# Side-chain replacements in a minibinder against a putative nucleic-acid-binding protein

The site on this putative nucleic-acid-binding protein from Pseudomonadota poses a mixed chemical problem. Its helices expose aliphatic and aromatic side chains, while polar and charged groups, most of the charged ones acidic, lie among them and in the adjoining loops. A binder has to cover this surface while compensating for the water it displaces.

Target sequence: MIGLDTNVLIRYIVQDDELQARLASDLIENQCSTENPAFINEITLCEIVWVLKRAYRYDKTVILTILKQLLSISEVCISSRTAAWAAYSDYEIGNADFSDYFIARINKKAGCPFTFTFDKKACQNGNFKLLSS

The binder is a helical miniprotein of 83 residues with this starting sequence: PPPEGTGDWYWRRKASVRAVISATRRRLAAAGGDEELRHRLREELIILFAQKLDLLMRADRVSAEEERATGASSEPRQRYRRQ

A model of the two together, with the target as the first chain:
């Protein structure tokens, strides 16, 4: 498996740095294969969404489209894919960050009935409990 | 045209997306200072690159399965990947 970090994937998708985009394309398109698949972990998925939203200022609809496309590629190894799909659905209707929903879904799969948070937006989702006095 | 769902069908789909990417990049280069158009074209490009990745990975998997089933060489698959 070939591990891909956030910046490699961002350069491939966004193509805003000519040299790095070319290097990322060469790695992904010529070295990742069925025999040696690309690997994307939970941290990288959260960082991609955050970078697209905060650094590139793309709308949530575009970010949801990209995230759905990435999660749909069964030939790429994605850590916690089932939890990531559940977090995608939570993010689609919720007002907190994608990473918040992904944390809660990972925790739920690990056996946590709730994730405690100070984030009131996240608490609109039933997987969270607000930690307050 | 190759039968739908074969390796060759996915490789042709990937090549078609690559052609659309090229056309979209030319439109972006020609957009000048129209920031609304440039923003829309960048959004289209992001989606297109994600689609190209999906088609590439699927084409590779299906072609590898076809090669195992028939004993055919992997050389055509590797040639398609570089296009």
């Amino acid at each position: 498996m070939i591990g891909l970090d956030t910046n490699v994937l961002i350069r491939y998708i966004v193509q805003d740095d000519e040299l790095q985009a070319r290097l990322a394309s060469d790695l992904i398109e010529n070295q990742c294969s069925t025999e040696n698949p690309a690997f994307i972990n939970e941290i990288t998925l959260c960082e991609i969404v955050w970078v697209l939203k905060r650094a590139y200022r793309y709308d949530k609809t575009v970010i949801l489209t990209i995230l759905k496309q990435l999660l749909s590629i069964s030939e790429v190894c994605i850590s916690s894919r089932t939890a990531a799909w559940a977090a995608y659905s939570d993010y689609e209707i919720g007002n907190a960050d994608f990473s918040d929903y992904f944390i809660a879904r990972i925790n739920k799969k690990a056996g946590c009935p709730f994730t405690f948070t100070f984030d009131k937006k996240a608490c609109q989702n039933g997987n969270f409990k607000l930690l307050s006095s | 045209p190759p039968p739908e769902g074969t390796g060759d069908w996915y490789w042709r789909r990937k090549a078609s997306v690559r052609a659309v990417i090229s056309a979209t990049r030319r439109r972006l280069a020609a957009a000048g200072g129209d920031e609304e158009l440039r923003h829309r074209l960048r959004e289209e490009l992001i989606i297109l690159f994600a689609q190209k990745l999906d088609l590439l990975m699927r084409a590779d998997r299906v072609s590898a399965e076809e090669e195992r089933a028939t004993g055919a060489s992997s050389e055509p698959r590797q040639r398609y990947r570089r296009q």

All complexes described here are computed models, and the binding outcomes drawn from them are predictions, not measurements. Each round makes one replacement in the template, meaning the best design so far, and is judged against it.

Round 1. Methionine goes in place of Arg61 in binder helix 2, where arginine forms a salt bridge with target Glu75 and a backbone hydrogen bond to target Thr34. Predicted affinity falls sharply, and the starting design remains the template. Met61 finds no stable partner and the binder shifts, its Lys14 pairing with target Glu29 while its Glu43 leaves target Tyr58 and Val62. Losing the charge pair probably frees this end of the helix.

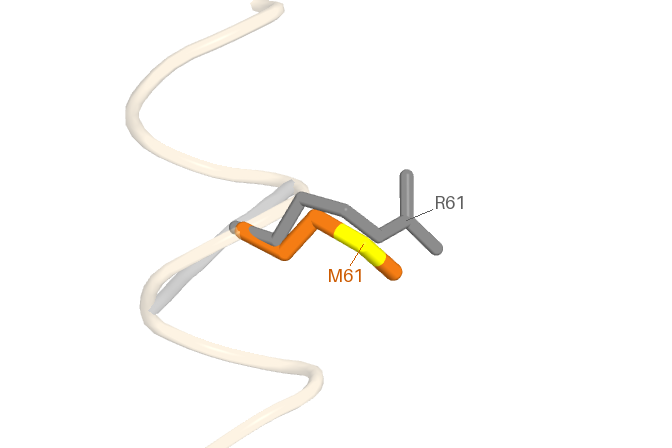
Methionine in place of Arg61, with the old binder overlaid on the new pose, the old side chain gray and the new one orange; target residues, blue in close-ups, are too distant to appear. In every panel, a dashed line is a polar contact in that particular model; the text follows the consensus of the predictions, so the two can differ.

Round 2. Isoleucine is tried in place of Arg42, a helix 2 residue that only grazes target Tyr58. The variant scores far below the template and is dropped. It has no reliably modeled binding position, an effect that the arginine's faint contact does not explain.

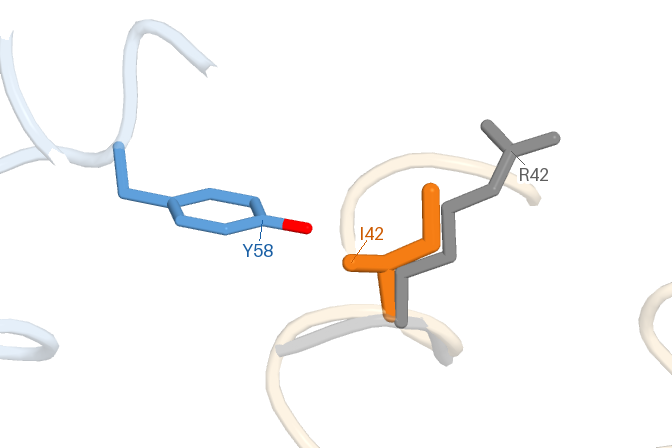
Isoleucine in place of Arg42, beside target Tyr58.

Round 3. Binder helix 3 receives methionine in place of Arg81, which hydrogen-bonds to the target backbone at Glu29 and Cys32. The result is a large predicted loss, so arginine stays. The variant cannot be placed on the target with confidence. Methionine's side chain cannot donate hydrogen bonds to backbone carbonyls, and this template may depend on that attachment.

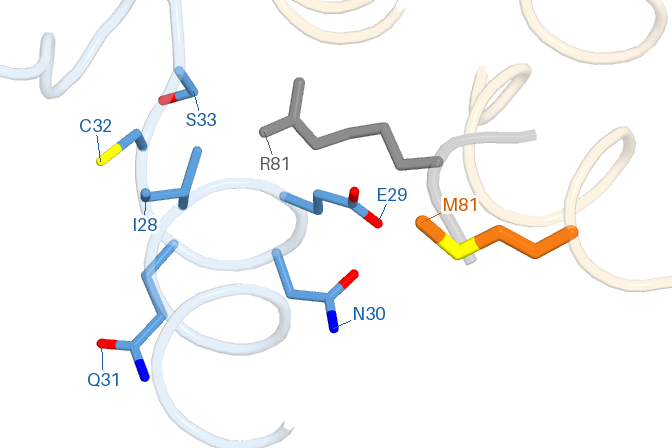
Methionine in place of Arg81, overlaid on the earlier pose, with target residues Ile28 through Ser33.

Round 4. Tyrosine stands in place of Arg61, the binder's link to target Glu75 and Thr34. Predicted affinity is lower, and the template is kept. Tyr61 makes no lasting contact, and in a shifted pose binder Arg25 reaches target Glu18 while binder Ile46 loses target Val14. A neutral ring, even with a hydroxyl, appears to be a poor substitute for a positive charge facing glutamate.

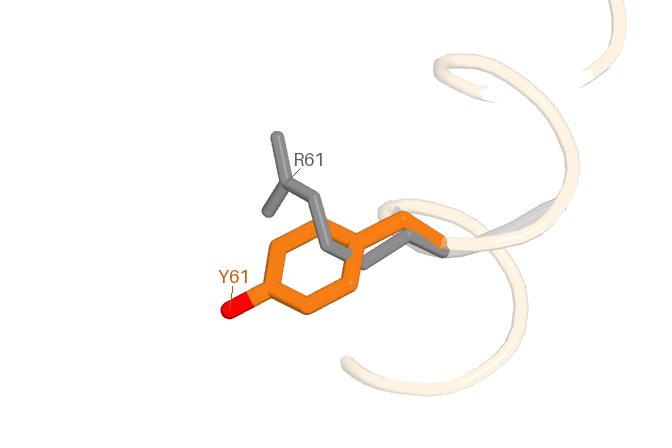
Tyrosine in place of Arg61, with the old binder overlaid on the new pose and no target residue near enough to draw.

Round 5. The binder takes tyrosine in place of Ile46, which sits in helix 2 against target Ile13, Val14, Tyr58 and Ile66. This is expected to hurt badly and is not retained. No well-defined complex emerges. The likely cause is crowding, since a long, rigid ring with a polar tip must fit among largely nonpolar neighbors.

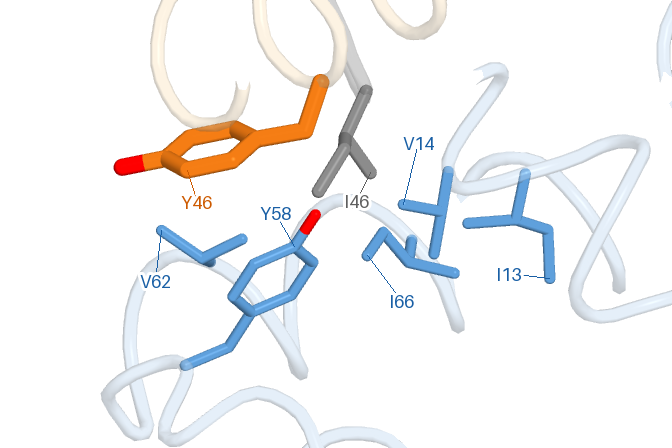
Tyrosine in place of Ile46, among target Ile13, Val14, Tyr58, Val62 and Ile66.

Round 6. Tryptophan is put in place of Lys52, the helix 2 residue that forms a salt bridge with target Glu29. Predicted affinity is much lower, and lysine is kept. The binder's placement becomes uncertain. Tryptophan both removes the complementary charge and adds bulk, and either could be responsible.

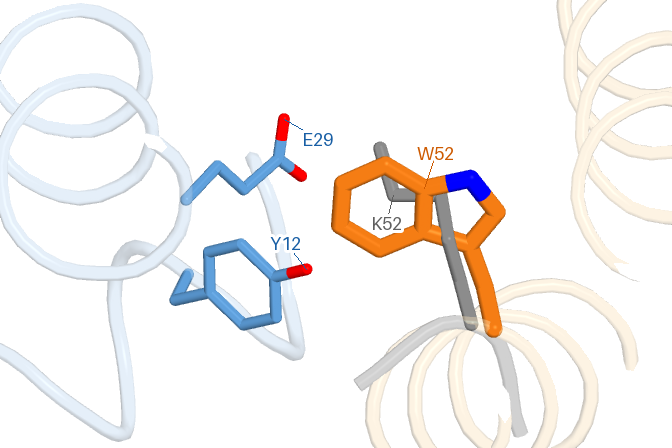
Tryptophan in place of Lys52, overlaid on the earlier pose, with target Tyr12 and Glu29.

Round 7. Isoleucine goes in place of Arg81, the binder's contact with the target backbone at Glu29 and Cys32. The design scores far below the template, which stands. As with methionine, no dependable binding mode appears, again suggesting that the starting design needs the hydrogen bonds from helix 3.

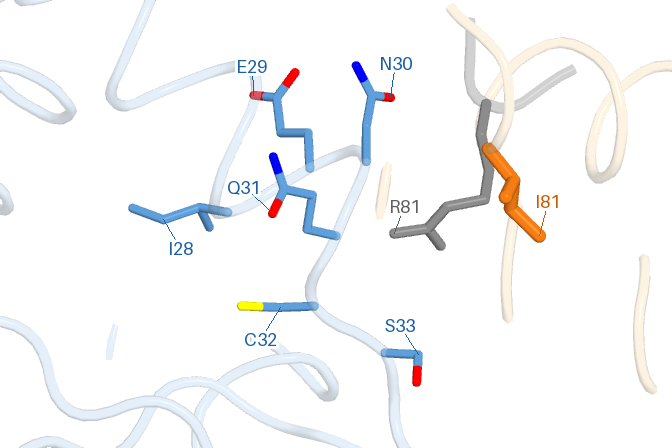
Isoleucine in place of Arg81, with target residues Ile28 through Ser33.

Round 8. Helix 2 receives tyrosine in place of Phe49, whose ring lies against target Tyr12, Ile13 and Gln15. Predicted affinity rises, and the variant becomes the template. Tyr49 keeps the contacts with Ile13 and Gln15, though not Tyr12. Elsewhere, binder Leu56 meets target Ile28, and binder Arg25 loses its hydrogen bond to Gln15. A ring with a polar tip may suit this boundary between hydrocarbon and amide, although no new hydrogen bond accounts for the gain.

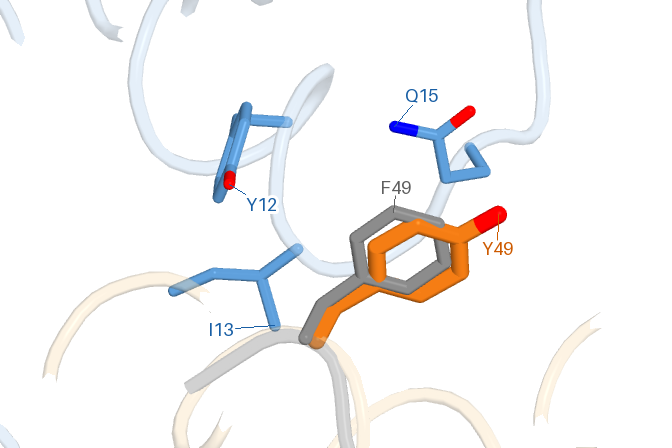
Tyrosine in place of Phe49, with target Tyr12, Ile13 and Gln15.

Round 9. Leucine is tried in place of Asp54, a helix 2 residue that touches target Ile73 and lies near target Glu75. The replacement is expected to help and is carried forward. Leu54 rests against target Ser72 and Ile73, and binder Arg58 gains a salt bridge with Glu75, while binder Leu56 loses target Ile28. The benefit probably combines better nonpolar coverage of Ile73 with relief of repulsion between two carboxylates.

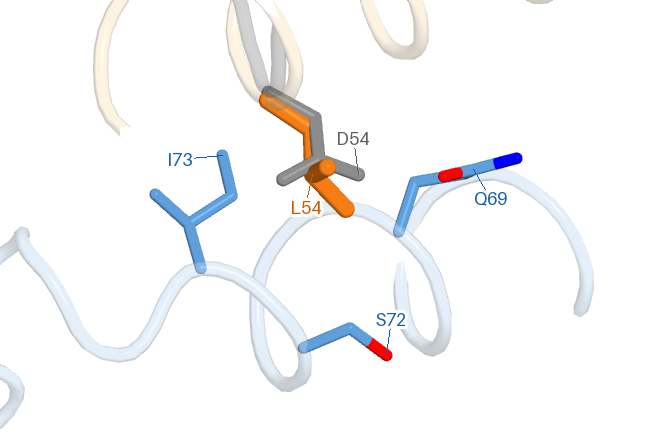
Leucine in place of Asp54, with target Gln69, Ser72 and Ile73.

Round 10. Aspartate stands in place of Arg61, which still engages target Glu75 and Thr34. Predicted affinity falls steeply, leaving the template as it is. The model gives no trustworthy arrangement of the two chains. Reversing the charge presumably turns attraction to Glu75 into repulsion, consistent with the losses seen for neutral residues here.

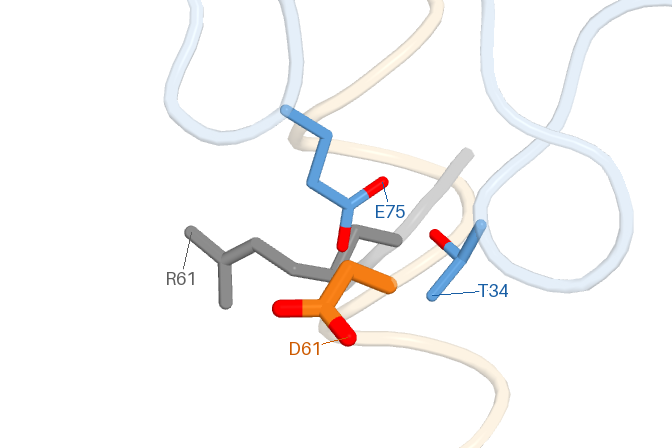
Aspartate in place of Arg61, with target Thr34 and Glu75.

Round 11. The binder takes threonine in place of Gln51, a helix 2 residue in marginal contact with target Gln69. Predicted affinity is essentially unchanged, and glutamine stays. Thr51 forms a hydrogen bond to Gln69, but this may merely replace bonds that both groups would otherwise make with water.

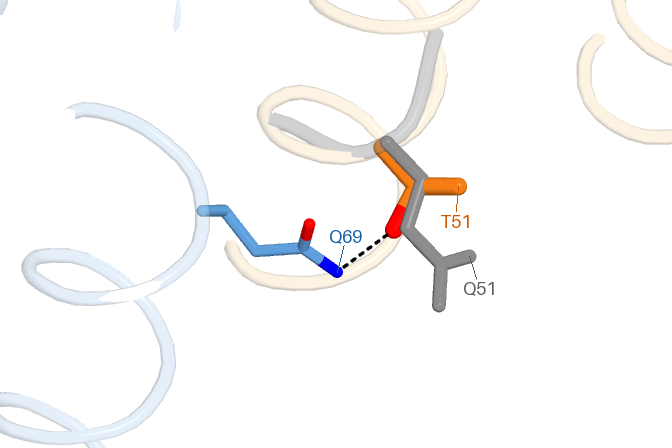
Threonine in place of Gln51, beside target Gln69.

Round 12. Alanine goes in place of Ile46, which in this template contacts target Ile13, Val14, Tyr58, Val62 and Ile66. The variant scores above the template and succeeds it. Ala46 touches only Ile13 and Tyr58. Binder His39 moves from target Tyr58 to Arg57, bonding to its backbone, and binder Arg25 regains target Gln15, while binder Asp60 loses its hydrogen bonds to target Thr34. A small side chain may let the helix seat more comfortably, which also fits the loss with tyrosine.

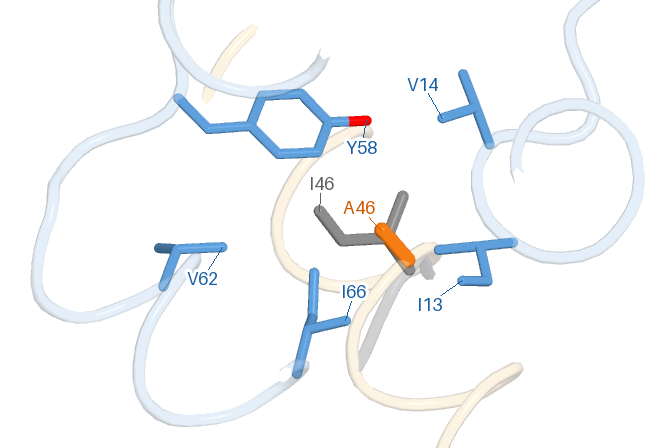
Alanine in place of Ile46, among target Ile13, Val14, Tyr58, Val62 and Ile66.

Round 13. Binder helix 1 receives tyrosine in place of Trp9, which has no persistent contact with the target. The two designs score about level, so the template is kept. Tyr9 is equally uninvolved, which probably explains why either ring serves.

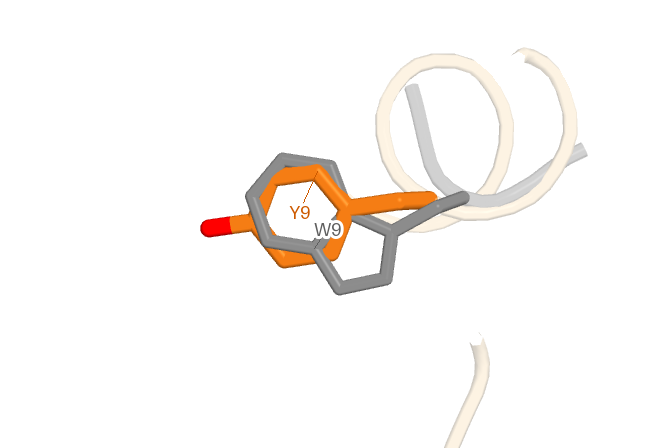
Tyrosine in place of Trp9, with no target residue near enough to draw.

Round 14. Isoleucine is put in place of Gln51, the binder residue that brushes target Gln69. There is no clear predicted gain or loss, and the replacement is set aside. Ile51 leans against Gln69, and binder Ala50 now reaches target Ile66. These added contacts apparently contribute little.

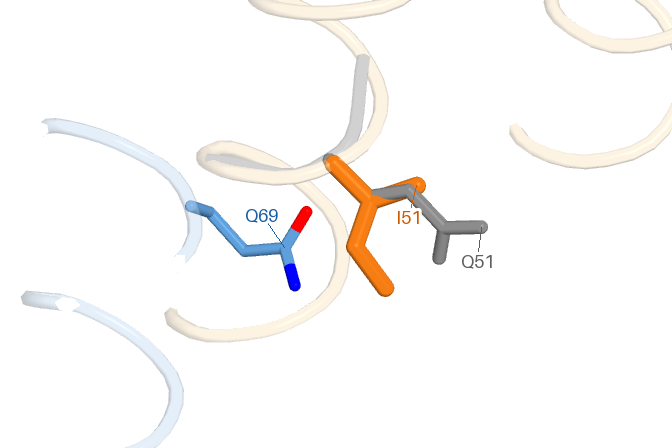
Isoleucine in place of Gln51, beside target Gln69.

Round 15. Leucine is tried in place of Arg81, still hydrogen-bonded to the target backbone at Glu29 and Cys32. Predicted affinity holds about steady, and the template keeps arginine. Leu81 makes no stable target contact. The contrast with methionine and isoleucine may mean that the revised helix 2 relies less on this attachment, but both template and side chain differ, so the cause is not isolated.

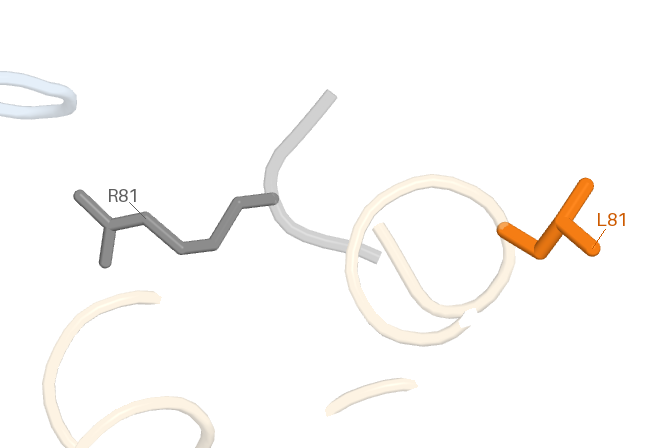
Leucine in place of Arg81, with the old binder overlaid on the new pose and no target residue near enough to draw.

Round 16. Phenylalanine stands in place of Met57, which extends from helix 2 to target Ile73 and Glu75. The variant scores on a par with the template and is not adopted. Phe57 keeps both partners and adds target Ile28, Cys32 and Val76, while binder Leu53 loses Ile28. The ring may partly be taking over surface that its neighbor already covers.

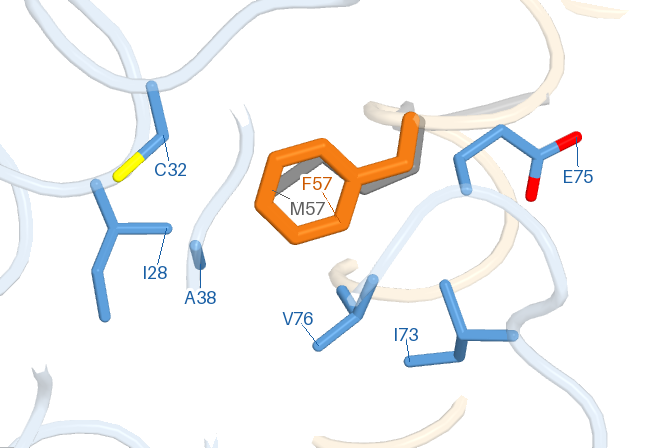
Phenylalanine in place of Met57, with target Ile28, Cys32, Ala38, Ile73, Glu75 and Val76.

Round 17. Helix 2 takes leucine in place of Glu43, which lies against target Tyr58 and Val62 and hydrogen-bonds to the backbone of target Asp59, close to that residue's negative charge. The outcome is a predicted loss, so glutamate stays. Leu43 preserves the nonpolar contacts but not the hydrogen bond, and binder His39 and Tyr49 lose target Arg57 and Ile13, respectively. The backbone bond seems to be worth more than the nearby like charge costs.

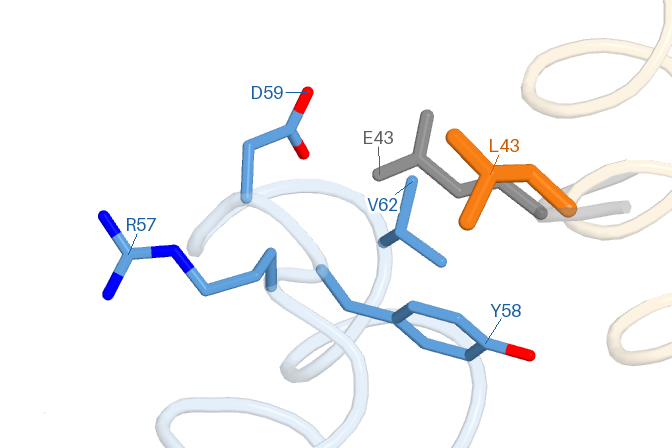
Leucine in place of Glu43, with target Arg57, Tyr58, Asp59 and Val62.

Round 18. Tyrosine goes in place of Arg40, the helix 2 residue paired with target Asp59 in a salt bridge. Predicted affinity is about the same, and the template stands. Tyr40 has no regular partner on the target, suggesting that this particular charge pair adds little.

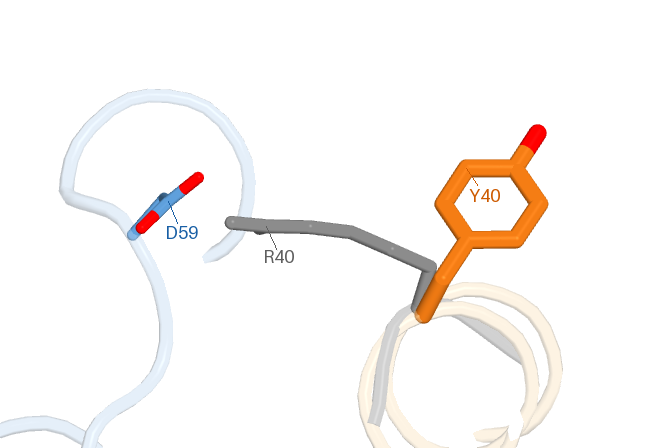
Tyrosine in place of Arg40, with target Asp59.

Round 19. The binder receives asparagine in place of Gln51, which just reaches target Gln69. This is expected neither to help nor to hurt, and glutamine is retained. The shorter amide makes the same glancing contact, in keeping with a peripheral role for the position.

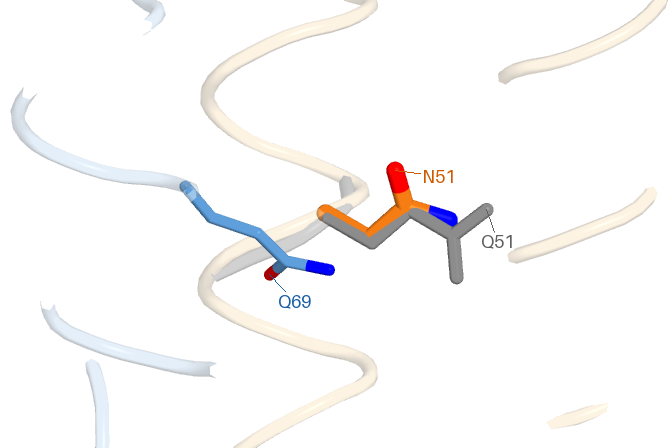
Asparagine in place of Gln51, beside target Gln69.

The best design overall is the template from round 12, which combines tyrosine in place of Phe49, leucine in place of Asp54 and alanine in place of Ile46. Its predicted affinity is far higher than that of the starting design, and its interface is modeled with confidence.

Final sequence: PPPEGTGDWYWRRKASVRAVISATRRRLAAAGGDEELRHRLREELAILYAQKLLLLMRADRVSAEEERATGASSEPRQRYRRQ

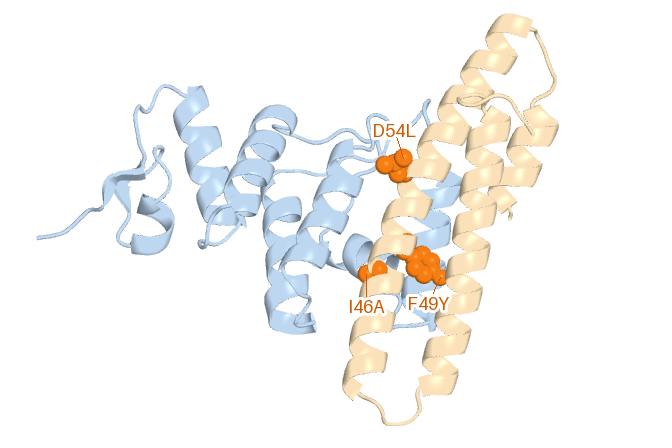
The whole final complex, with the target pale blue, the binder pale orange and the side chains that differ from the start as orange spheres.

Against this target, the predictions favor a binder whose second helix lays a closely fitted, mostly nonpolar face across the target's helices. They prefer small alanine at binder position 46, facing target Ile13 and Tyr58; tyrosine at 49, beside target Tyr12, Ile13 and Gln15; and leucine at 54, over target Ser72 and Ile73. Binder Ile47, Ala50, Leu53 and Leu56 also line this face but are untested. Extra contacts from positions 51 and 57 bring no predicted gain, and positions 9 and 40 tolerate tyrosine.

Around that face, the predictions favor specific polar partners: binder Arg61 for target Glu75, binder Lys52 for target Glu29, and binder Glu43 for the backbone of target Asp59. Arginine is also the safer choice at binder position 42, for unclear reasons, and at 81, although the final template tolerates leucine there. The choices they disfavor are a bulky ring at 46 or 52, an acid at 54, a neutral or acidic residue at 61, and a nonpolar side chain at 43 that gives up the backbone hydrogen bond.